Client: The target is the ribosome silencing factor from Desulfurella: MNEILNILCEKKIENIKIIDMRRIQVLFDYFIIGTSNSLNQSLACIDELDKLNAINHVESDDKGDWILIDTGSTIVHLFSESKRKEIDLEYLWKDMPIETFKCK

The starting antibody Fv, numbered sequentially along each chain, is: VH: QVQLVQSGAEVKKPGASVKLSCKASGFTDTIQIYSWVRQAPGQGLEWMGEIIAMARAANYAQKFQGRVTITADTSTSTAYMELSSLRSEDTAVYYCARVAIYVDEDSDEPSIRYIDSWGQGTLVTVSS VL: DIQMTQSPSSLSASVGDKVTITCHASQGINNRLAWYQQKPGKAPKPLIYAASKLQSGVPSRFSGGGSGADYTLTISSLQPEDFATYYCQQSYGMYSTFGQGTKVEIK

The two are predicted to dock like this:
Amino acid sequence: MNEILNILCEKKIENIKIIDMRRIQVLFDYFIIGTSNSLNQSLACIDELDKLNAINHVESDDKGDWILIDTGSTIVHLFSESKRKEIDLEYLWKDMPIETFKCK
Amino acid sequence: QVQLVQSGAEVKKPGASVKLSCKASGFTDTIQIYSWVRQAPGQGLEWMGEIIAMARAANYAQKFQGRVTITADTSTSTAYMELSSLRSEDTAVYYCARVAIYVDEDSDEPSIRYIDSWGQGTLVTVSS
Amino acid sequence: DIQMTQSPSSLSASVGDKVTITCHASQGINNRLAWYQQKPGKAPKPLIYAASKLQSGVPSRFSGGGSGADYTLTISSLQPEDFATYYCQQSYGMYSTFGQGTKVEIK
């Protein structure tokens, strides 16, 4: 997980949240949610994660405003600001432990 | 307008499982959110759970935790609901529903989810 | 879970009457409330979302109101096709819930 967070920080992904999903019936442990300012920024994250051989699957909406990166135990969601507000995963799972990750 | 077509009626014995399908058409974007709602004979509507297909996670009503599994396949626009360890009180019409999102662009308020389309319903009968 | 209580459970009314149905939530739900109409043997139909917004194709005689924990559905002049059961639904919590329903019958 720390390698994933470091890559997101290096690529200037904003407002990174970690949602602990281990208390509910799912096949993974964590969501990582971040705001991406462009498709190119998101693709750069994918490229770096791919170099780590960490990616099982990548899924995207039509415009790249929501990109899901499956790394096994951690599911990474990269949103545009407007799509993040629309989908609002943090609100949907607000009863789960949520941590704000601060980049250094 | 999103349209939802559900699989056909099922007759099951106590202890069995049932898996229902719901095929959607008419989505105008790639975001697919499905809810499952059941209605026992002469009773009201009962929310079972919801899935945001792309998020690969579902929320389930506490009553159904451990017995229900909701899944979706974005490539086929199909949602599924599996209910295990069936009992006679599980006899109901099971509806799938499309969940839409309202966003007030002029506000910082969180988005609002609501059902904007319902499938025709699938009768599941559980009897000895 | 957030409990939704509708009032009345049933009512009898005539064509042309004004009908008001209330929905009370066990806590504030910040307008995350929708209304549905259901006729016997049919799937529910959407009426109102976000407490007060009309779904597409719903006649203007239907209106929604309220805030916080208390919401209303109003039919200004009841028509023959409006005899049905009406349900409210909250989507504020992680787990959604429906009211028990209000049956509107011909007097």
């Amino acid at each position: 997980m720390n390698e994933i967070l470091n890559i997101l920080c290096e690529k200037k992904i904003e407002n990174i949240k970690i949602i602990d999903m281990r208390r509910i019936q799912v096949l993974f442990d964590y969501f990582i949610i971040g705001t991406s300012n462009s498709l190119n920024q998101s693709l750069a994250c994918i490229d770096e994660l791919d170099k780590l051989n960490a990616i099982n699957h990548v899924e995207s909406d039509d415009k790249g405003d929501w990109i899901l990166i499956d790394t096994g135990s951690t599911i990474v969601h990269l949103f545009s600001e407007s799509k993040r507000k629309e989908i609002d995963l943090e609100y949907l799972w607000k009863d789960m432990p949520i941590e704000t990750f601060k980049c250094k | 307008q999103v349209q939802l077509v559900q699989s056909g009626a099922e007759v099951k014995k106590p202890g069995a499982s049932v898996k229902l399908s719901c095929k959607a058409s008419g989505f105008t974007d790639t975001i697919q959110i499905y809810s499952w709602v059941r209605q026992a004979p002469g009773q009201g509507l009962e929310w079972m759970g919801e899935i945001i297909a792309m998020a690969r996670a579902a929320n389930y009503a506490q009553k159904f935790q451990g017995r229900v599994t909701i899944t979706a396949d974005t490539s086929t626009s199909t949602a599924y609901m599996e209910l295990s360890s069936l009992r006679s009180e599980d006899t109901a019409v099971y509806y799938c529903a499309r969940v839409a999102i309202y966003v007030d662009e002029d506000s910082d308020e969180p988005s609002i989810r609501y059902i904007d389309s319902w499938g025709q319903g699938t009768l599941v009968t559980v009897s000895s | 879970d957030i409990q939704m209580t509708q009032s009345p459970s049933s009512l009898s009314a005539s064509v042309g009457d004004k009908v008001t149905i209330t929905c009370h939530a066990s806590q504030g739900i910040n307008n995350r409330l929708a209304w549905y109409q259901q006729k016997p043997g049919k799937a529910p139909k959407p009426l109102i979302y976000a407490a007060s917004k009309l779904q597409s194709g719903v006649p203007s005689r239907f209106s929604g109101g309220g805030s916080g924990a208390d919401y209303t559905l109003t039919i200004s002049s009841l028509q023959p096709e409006d005899f049905a059961t009406y349900y409210c639904q909250q989507s504020y919590g992680m787990y959604s819930t429906f009211g028990q329903g209000t049956k509107v019958e011909i007097k």

Consultant: Every structure and outcome here is a computed prediction, not a laboratory measurement.

Client: VH Ile52, in CDR-H2, rests against target Trp66 and Leu92. Does I52V hurt binding?

Consultant: No, it is predicted to help, and this mutant becomes the baseline. Valine keeps Trp66 but eases away from Leu92. The contacts don't explain the gain.

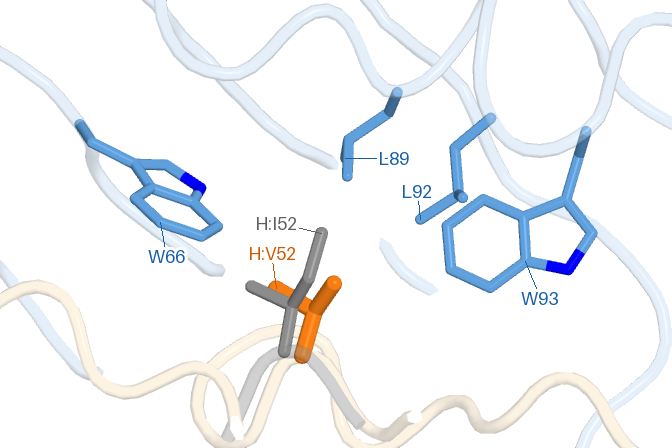
VH I52V, with the old side chain gray, the new one orange, and target Trp66, Leu89, Leu92 and Trp93 blue. The close-ups each come from a single predicted structure, whose polar contacts are dashed; some don't hold up in repeat predictions, and the text doesn't count them.

Client: Does VH A58L/R113K with VL S91N improve binding? VH Arg113 hydrogen-bonds to the target's Ile87 backbone, while VH Ala58 and VL Ser91 only graze the surface.

Consultant: No, predicted binding is far worse. The lysine lies against target Leu92 without that bond, the leucine makes only glancing contact, and the asparagine finds no steady partner. Losing arginine's bond may contribute, but no replacement is isolated.

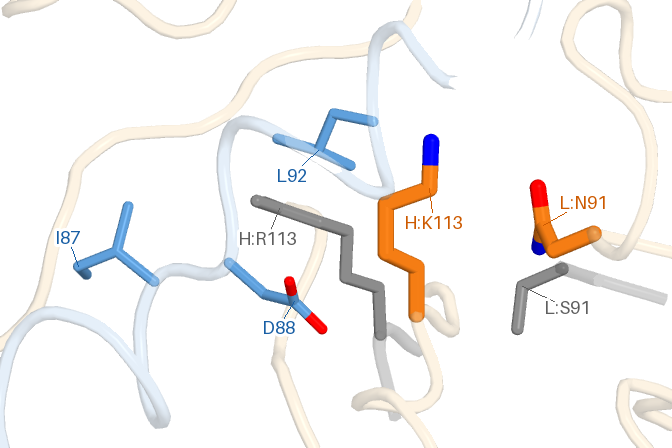
VH R113K and VL S91N, with target Ile87, Asp88 and Leu92.

Client: VH T30V/R113S changes that arginine and a CDR-H1 threonine touching target Asp61 and Asp62. Does it reduce affinity?

Consultant: Yes, expected affinity falls. Valine makes no steady contact, and serine seems too short to reach the target's Ile87 backbone. Both mutants lacking VH Arg113 suffer, which suggests it matters, though both carry other replacements.

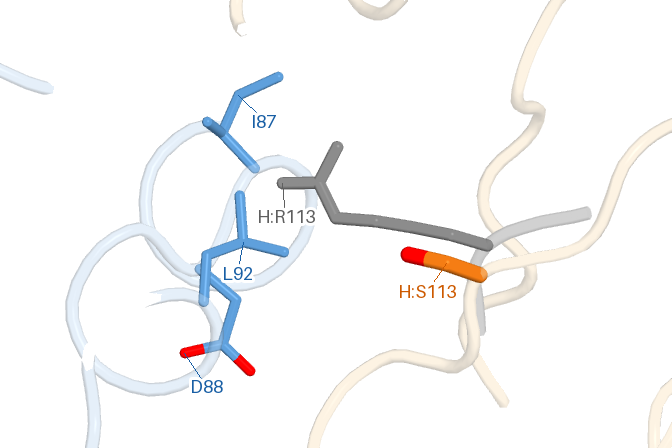
VH R113S, with target Ile87, Asp88 and Leu92.

Client: How does VH I31L/S107Y with VL M94I affect the bound state? VH Ile31 touches target Trp66 and Ile87, VH Ser107's backbone bonds to target Lys85, and VL Met94 meets target Trp93, Asp95 and Met96.

Consultant: The modelled complex is greatly destabilised. Tyrosine keeps the backbone bond, but leucine loses Trp66, and isoleucine trades Trp93 and Met96 for target Leu92. Altered branching may fit poorly against the tryptophans.

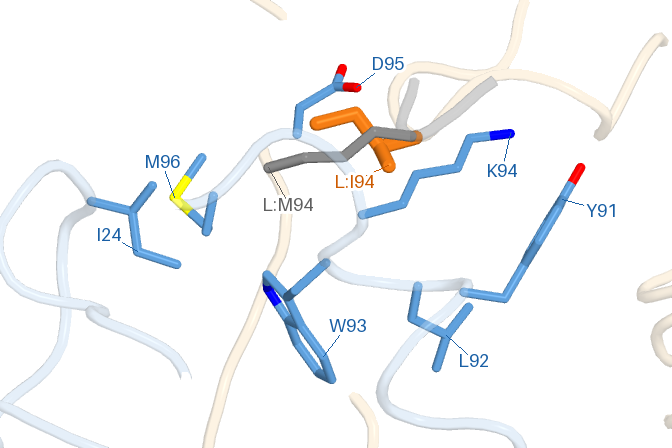
VL M94I, with target Leu92, Trp93, Asp95 and Met96.

Client: Does VH N59Y/V103H with VL R32H hurt binding? VH Asn59 hydrogen-bonds to target Leu92 and Trp93, VH Val103 touches target Lys85 and Glu86, and VL Arg32 brushes target Tyr91.

Consultant: No, predicted binding improves, and all three join the baseline. Tyrosine exchanges the hydrogen bonds for packing against Leu92 and Trp93, VH His103 keeps valine's partners, and VL His32 settles against Tyr91. Rings plausibly suit these hydrophobic surfaces, though the credit can't be divided.

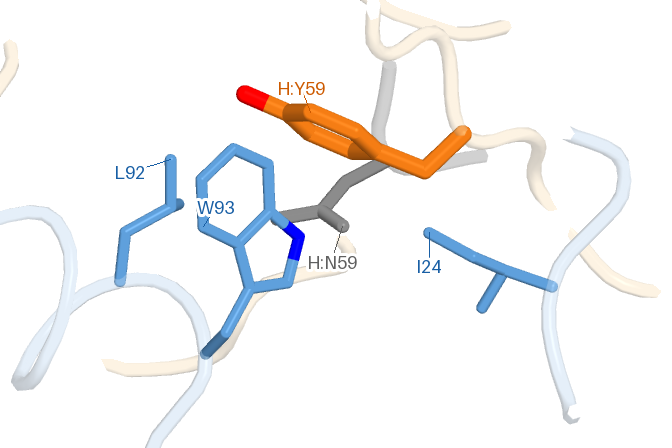
VH N59Y, with target Ile24, Leu92 and Trp93.

Client: VL Tyr92, in CDR-L3, holds target Lys94 through packing and a backbone hydrogen bond. Does Y92L improve binding?

Consultant: No, the prediction is roughly neutral, so tyrosine stays. Leucine leaves Lys94 for target Tyr91, perhaps an even trade.

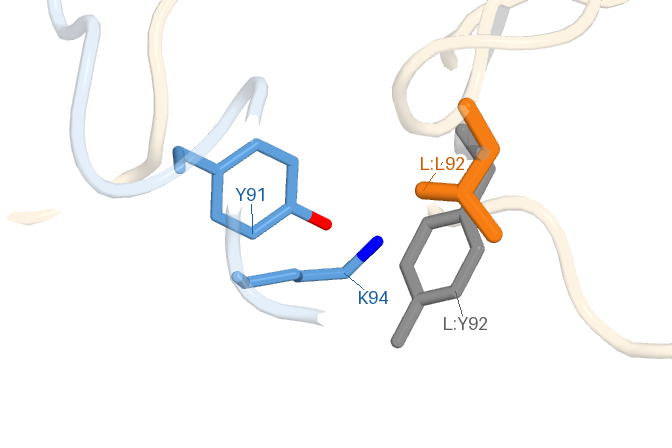
VL Y92L, with target Tyr91 and Lys94.

Client: Neighbouring VL Gly93 skims target Lys94. Does G93N reduce affinity?

Consultant: No, computed affinity is about the same, and the baseline stands. Asparagine only grazes target Lys94 and Asp95, probably too lightly to matter.

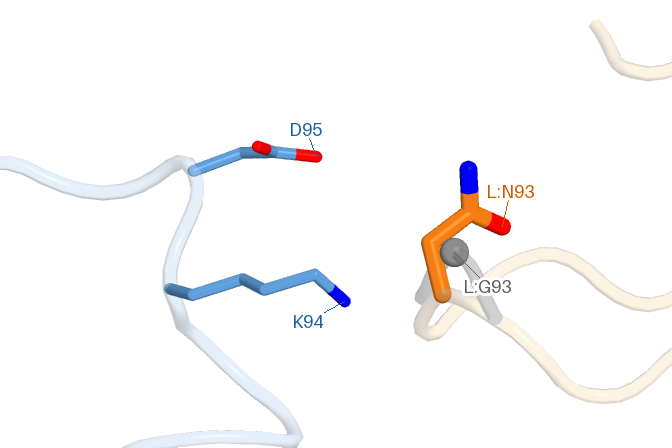
VL G93N, with target Lys94 and Asp95.

Client: VL Y92D/G93S changes both residues beside target Lys94. How would you characterise its impact?

Consultant: The bound state is predicted to be stabilised, making this the baseline. Aspartate keeps the backbone bond to Lys94 and both touches and hydrogen-bonds to target Tyr91, which also gains a bond from VL Asn30. Serine hardly engages, so polar contacts around Tyr91 seem the likelier cause.

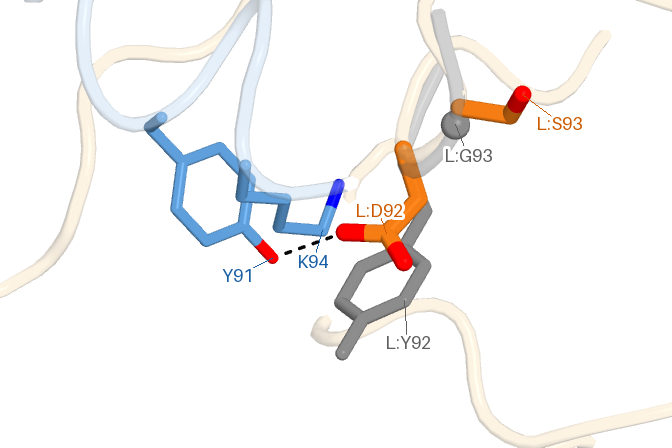
VL Y92D/G93S, with target Tyr91 and Lys94.

Client: Does reverting with VH H103V and VL H32R hurt binding? VH His103 touches target Lys85 and Glu86 and now bonds to the Lys85 backbone. VL His32 sits against target Tyr91.

Consultant: Yes, it hurts predicted binding. Both restored residues pack against the same partners, but valine's side chain cannot hydrogen-bond, and VH Ser111 also loses its bond to Lys85. At least one histidine appears useful, possibly through that backbone bonding.

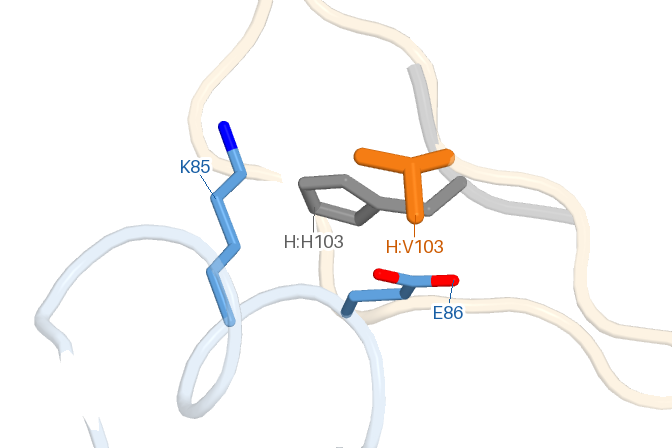
VH H103V, with target Lys85 and Glu86.

Client: Does VH T28P with VL S93G improve binding? VH Thr28 has no steady target contact, and VL Ser93 just brushes target Lys94.

Consultant: No, it is modelled as roughly neutral and isn't kept. Proline and glycine engage little, while VL Asp92 swaps its backbone bond to Lys94 for a salt bridge. The serine looks dispensable, pointing to aspartate as the source of their joint gain.

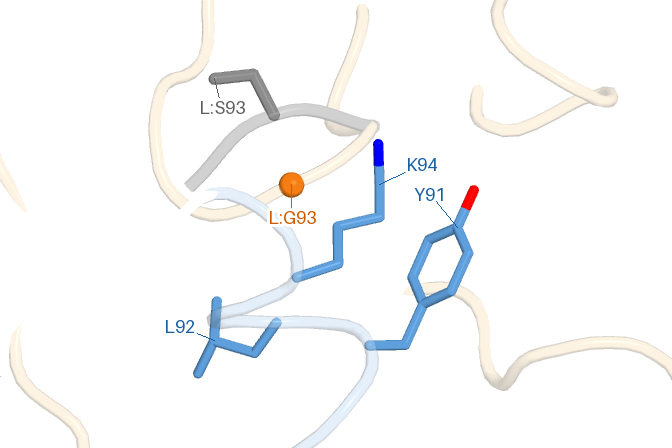
VL S93G, with target Tyr91, Leu92 and Lys94.

Client: In CDR-H3, VH Ile101 contacts target Ile87, while VH Ser111 bonds to target Asp88 and the Lys85 and Glu86 backbone. Does I101M/S111E reduce affinity?

Consultant: Yes, predicted affinity drops sharply. Methionine keeps Ile87, but glutamate loses the bonds to Lys85 and Glu86, and VH His103 loses its hold on both. A larger, negative side chain beside Glu86 and Asp88 probably brings crowding and repulsion, although methionine may share the blame.

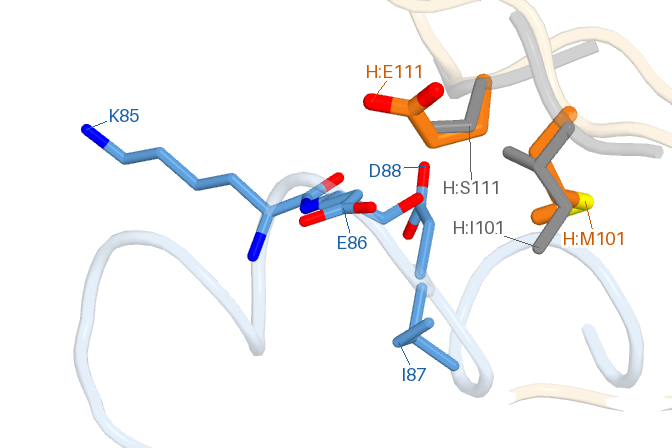
VH I101M/S111E, with target Lys85, Glu86, Ile87 and Asp88.

Client: VL Asp92 bonds to target Tyr91 and Lys94. What does D92N do to the bound state?

Consultant: Its computed stability is essentially unaltered, so aspartate remains. Asparagine makes the same contacts, although VL Asn30 loses its bond to Tyr91. Hydrogen bonding seems to matter more here than charge.

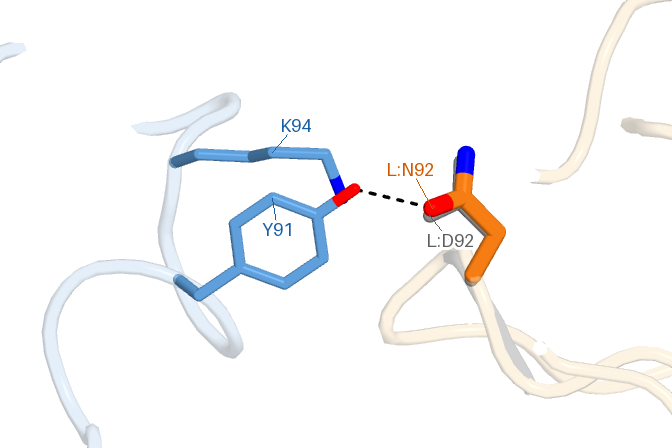
VL D92N, with target Tyr91 and Lys94.

Client: Does VH V52S/R56N hurt binding? The valine now only skims target Trp66, Leu92 and Trp93, while the arginine lies against target His57 and forms a salt bridge with target Asp70.

Consultant: Yes, predicted binding suffers badly. Serine has no steady contact, and asparagine merely grazes target Phe28. Losing the salt bridge is a plausible cause, as is placing a polar group beside hydrophobic residues.

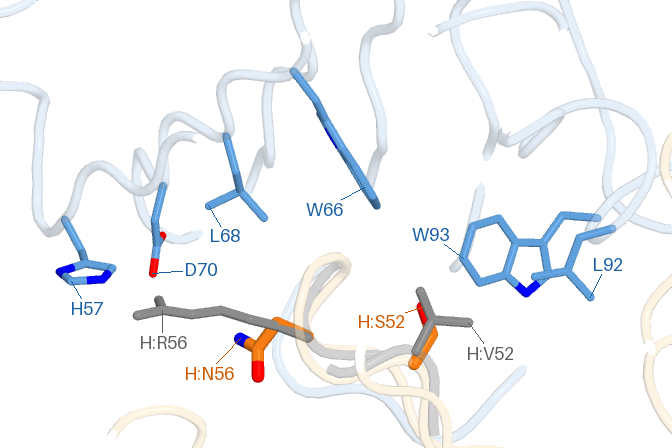
VH V52S/R56N, with target His57, Trp66, Asp70, Leu92 and Trp93.

Client: VH Ile31 meets target Trp66 and Ile87, and VH Tyr59 covers target Leu92 and Trp93. Does I31P/Y59R improve binding?

Consultant: No, expected binding is about level, and the baseline holds. Arginine covers the same pair, presumably with its long hydrocarbon stem. Proline keeps only Ile87, but VH Val52 regains Trp66, which may compensate.

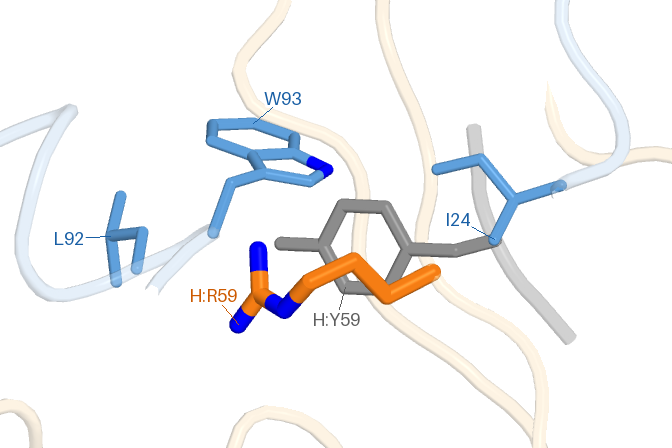
VH Y59R, with target Ile24, Leu92 and Trp93.

Client: Does VH M54F/P110G reduce affinity? The methionine touches target Ser60 and Trp66, and the proline rests on target Tyr91.

Consultant: No, predicted affinity stays much as it is, and neither replacement is kept. Phenylalanine adds target Glu59 and Leu68, while glycine largely releases Tyr91. A gain and a loss may cancel.

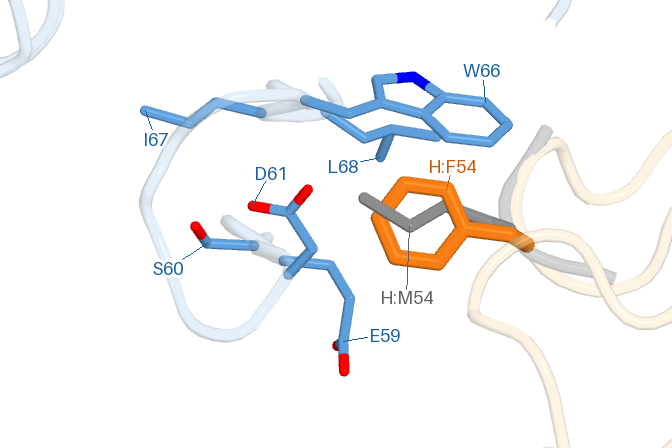
VH M54F, with target Glu59, Ser60, Trp66 and Leu68.

Client: Which design comes out best?

Consultant: The one carrying VH I52V/N59Y/V103H and VL R32H/Y92D/G93S. It is predicted to bind far better than the start, with a confidently modelled interface: VH: QVQLVQSGAEVKKPGASVKLSCKASGFTDTIQIYSWVRQAPGQGLEWMGEIVAMARAAYYAQKFQGRVTITADTSTSTAYMELSSLRSEDTAVYYCARVAIYHDEDSDEPSIRYIDSWGQGTLVTVSS VL: DIQMTQSPSSLSASVGDKVTITCHASQGINNHLAWYQQKPGKAPKPLIYAASKLQSGVPSRFSGGGSGADYTLTISSLQPEDFATYYCQQSDSMYSTFGQGTKVEIK

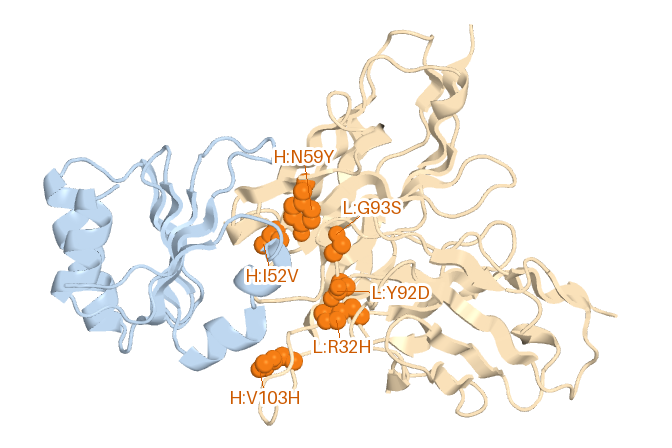
The final complex, with the target pale blue, the binder pale orange, and side chains that differ from the start as orange spheres.

Client: What does this target want from a binder?

Consultant: The predictions favor hydrophobic cover for target Trp66, Leu92 and Trp93, supplied by VH Ile31, VH Met54, VL Met94 and a large side chain at VH 59, with compact VH Val52 nearby. Target Tyr91 appears to suit a short hydrogen-bonding residue at VL 92, either aspartate or asparagine, with VL His32 alongside. The backbone of target Lys85 and Glu86 takes hydrogen bonds from small VH Ser111, helped at Lys85 by VH His103, and target Asp70 pairs with VH Arg56.

The warnings are less certain because they come from combined replacements. The predictions favor keeping the arginines at VH 56 and 113, and avoiding glutamate at VH 111, serine at VH 52 and isoleucine at VL 94.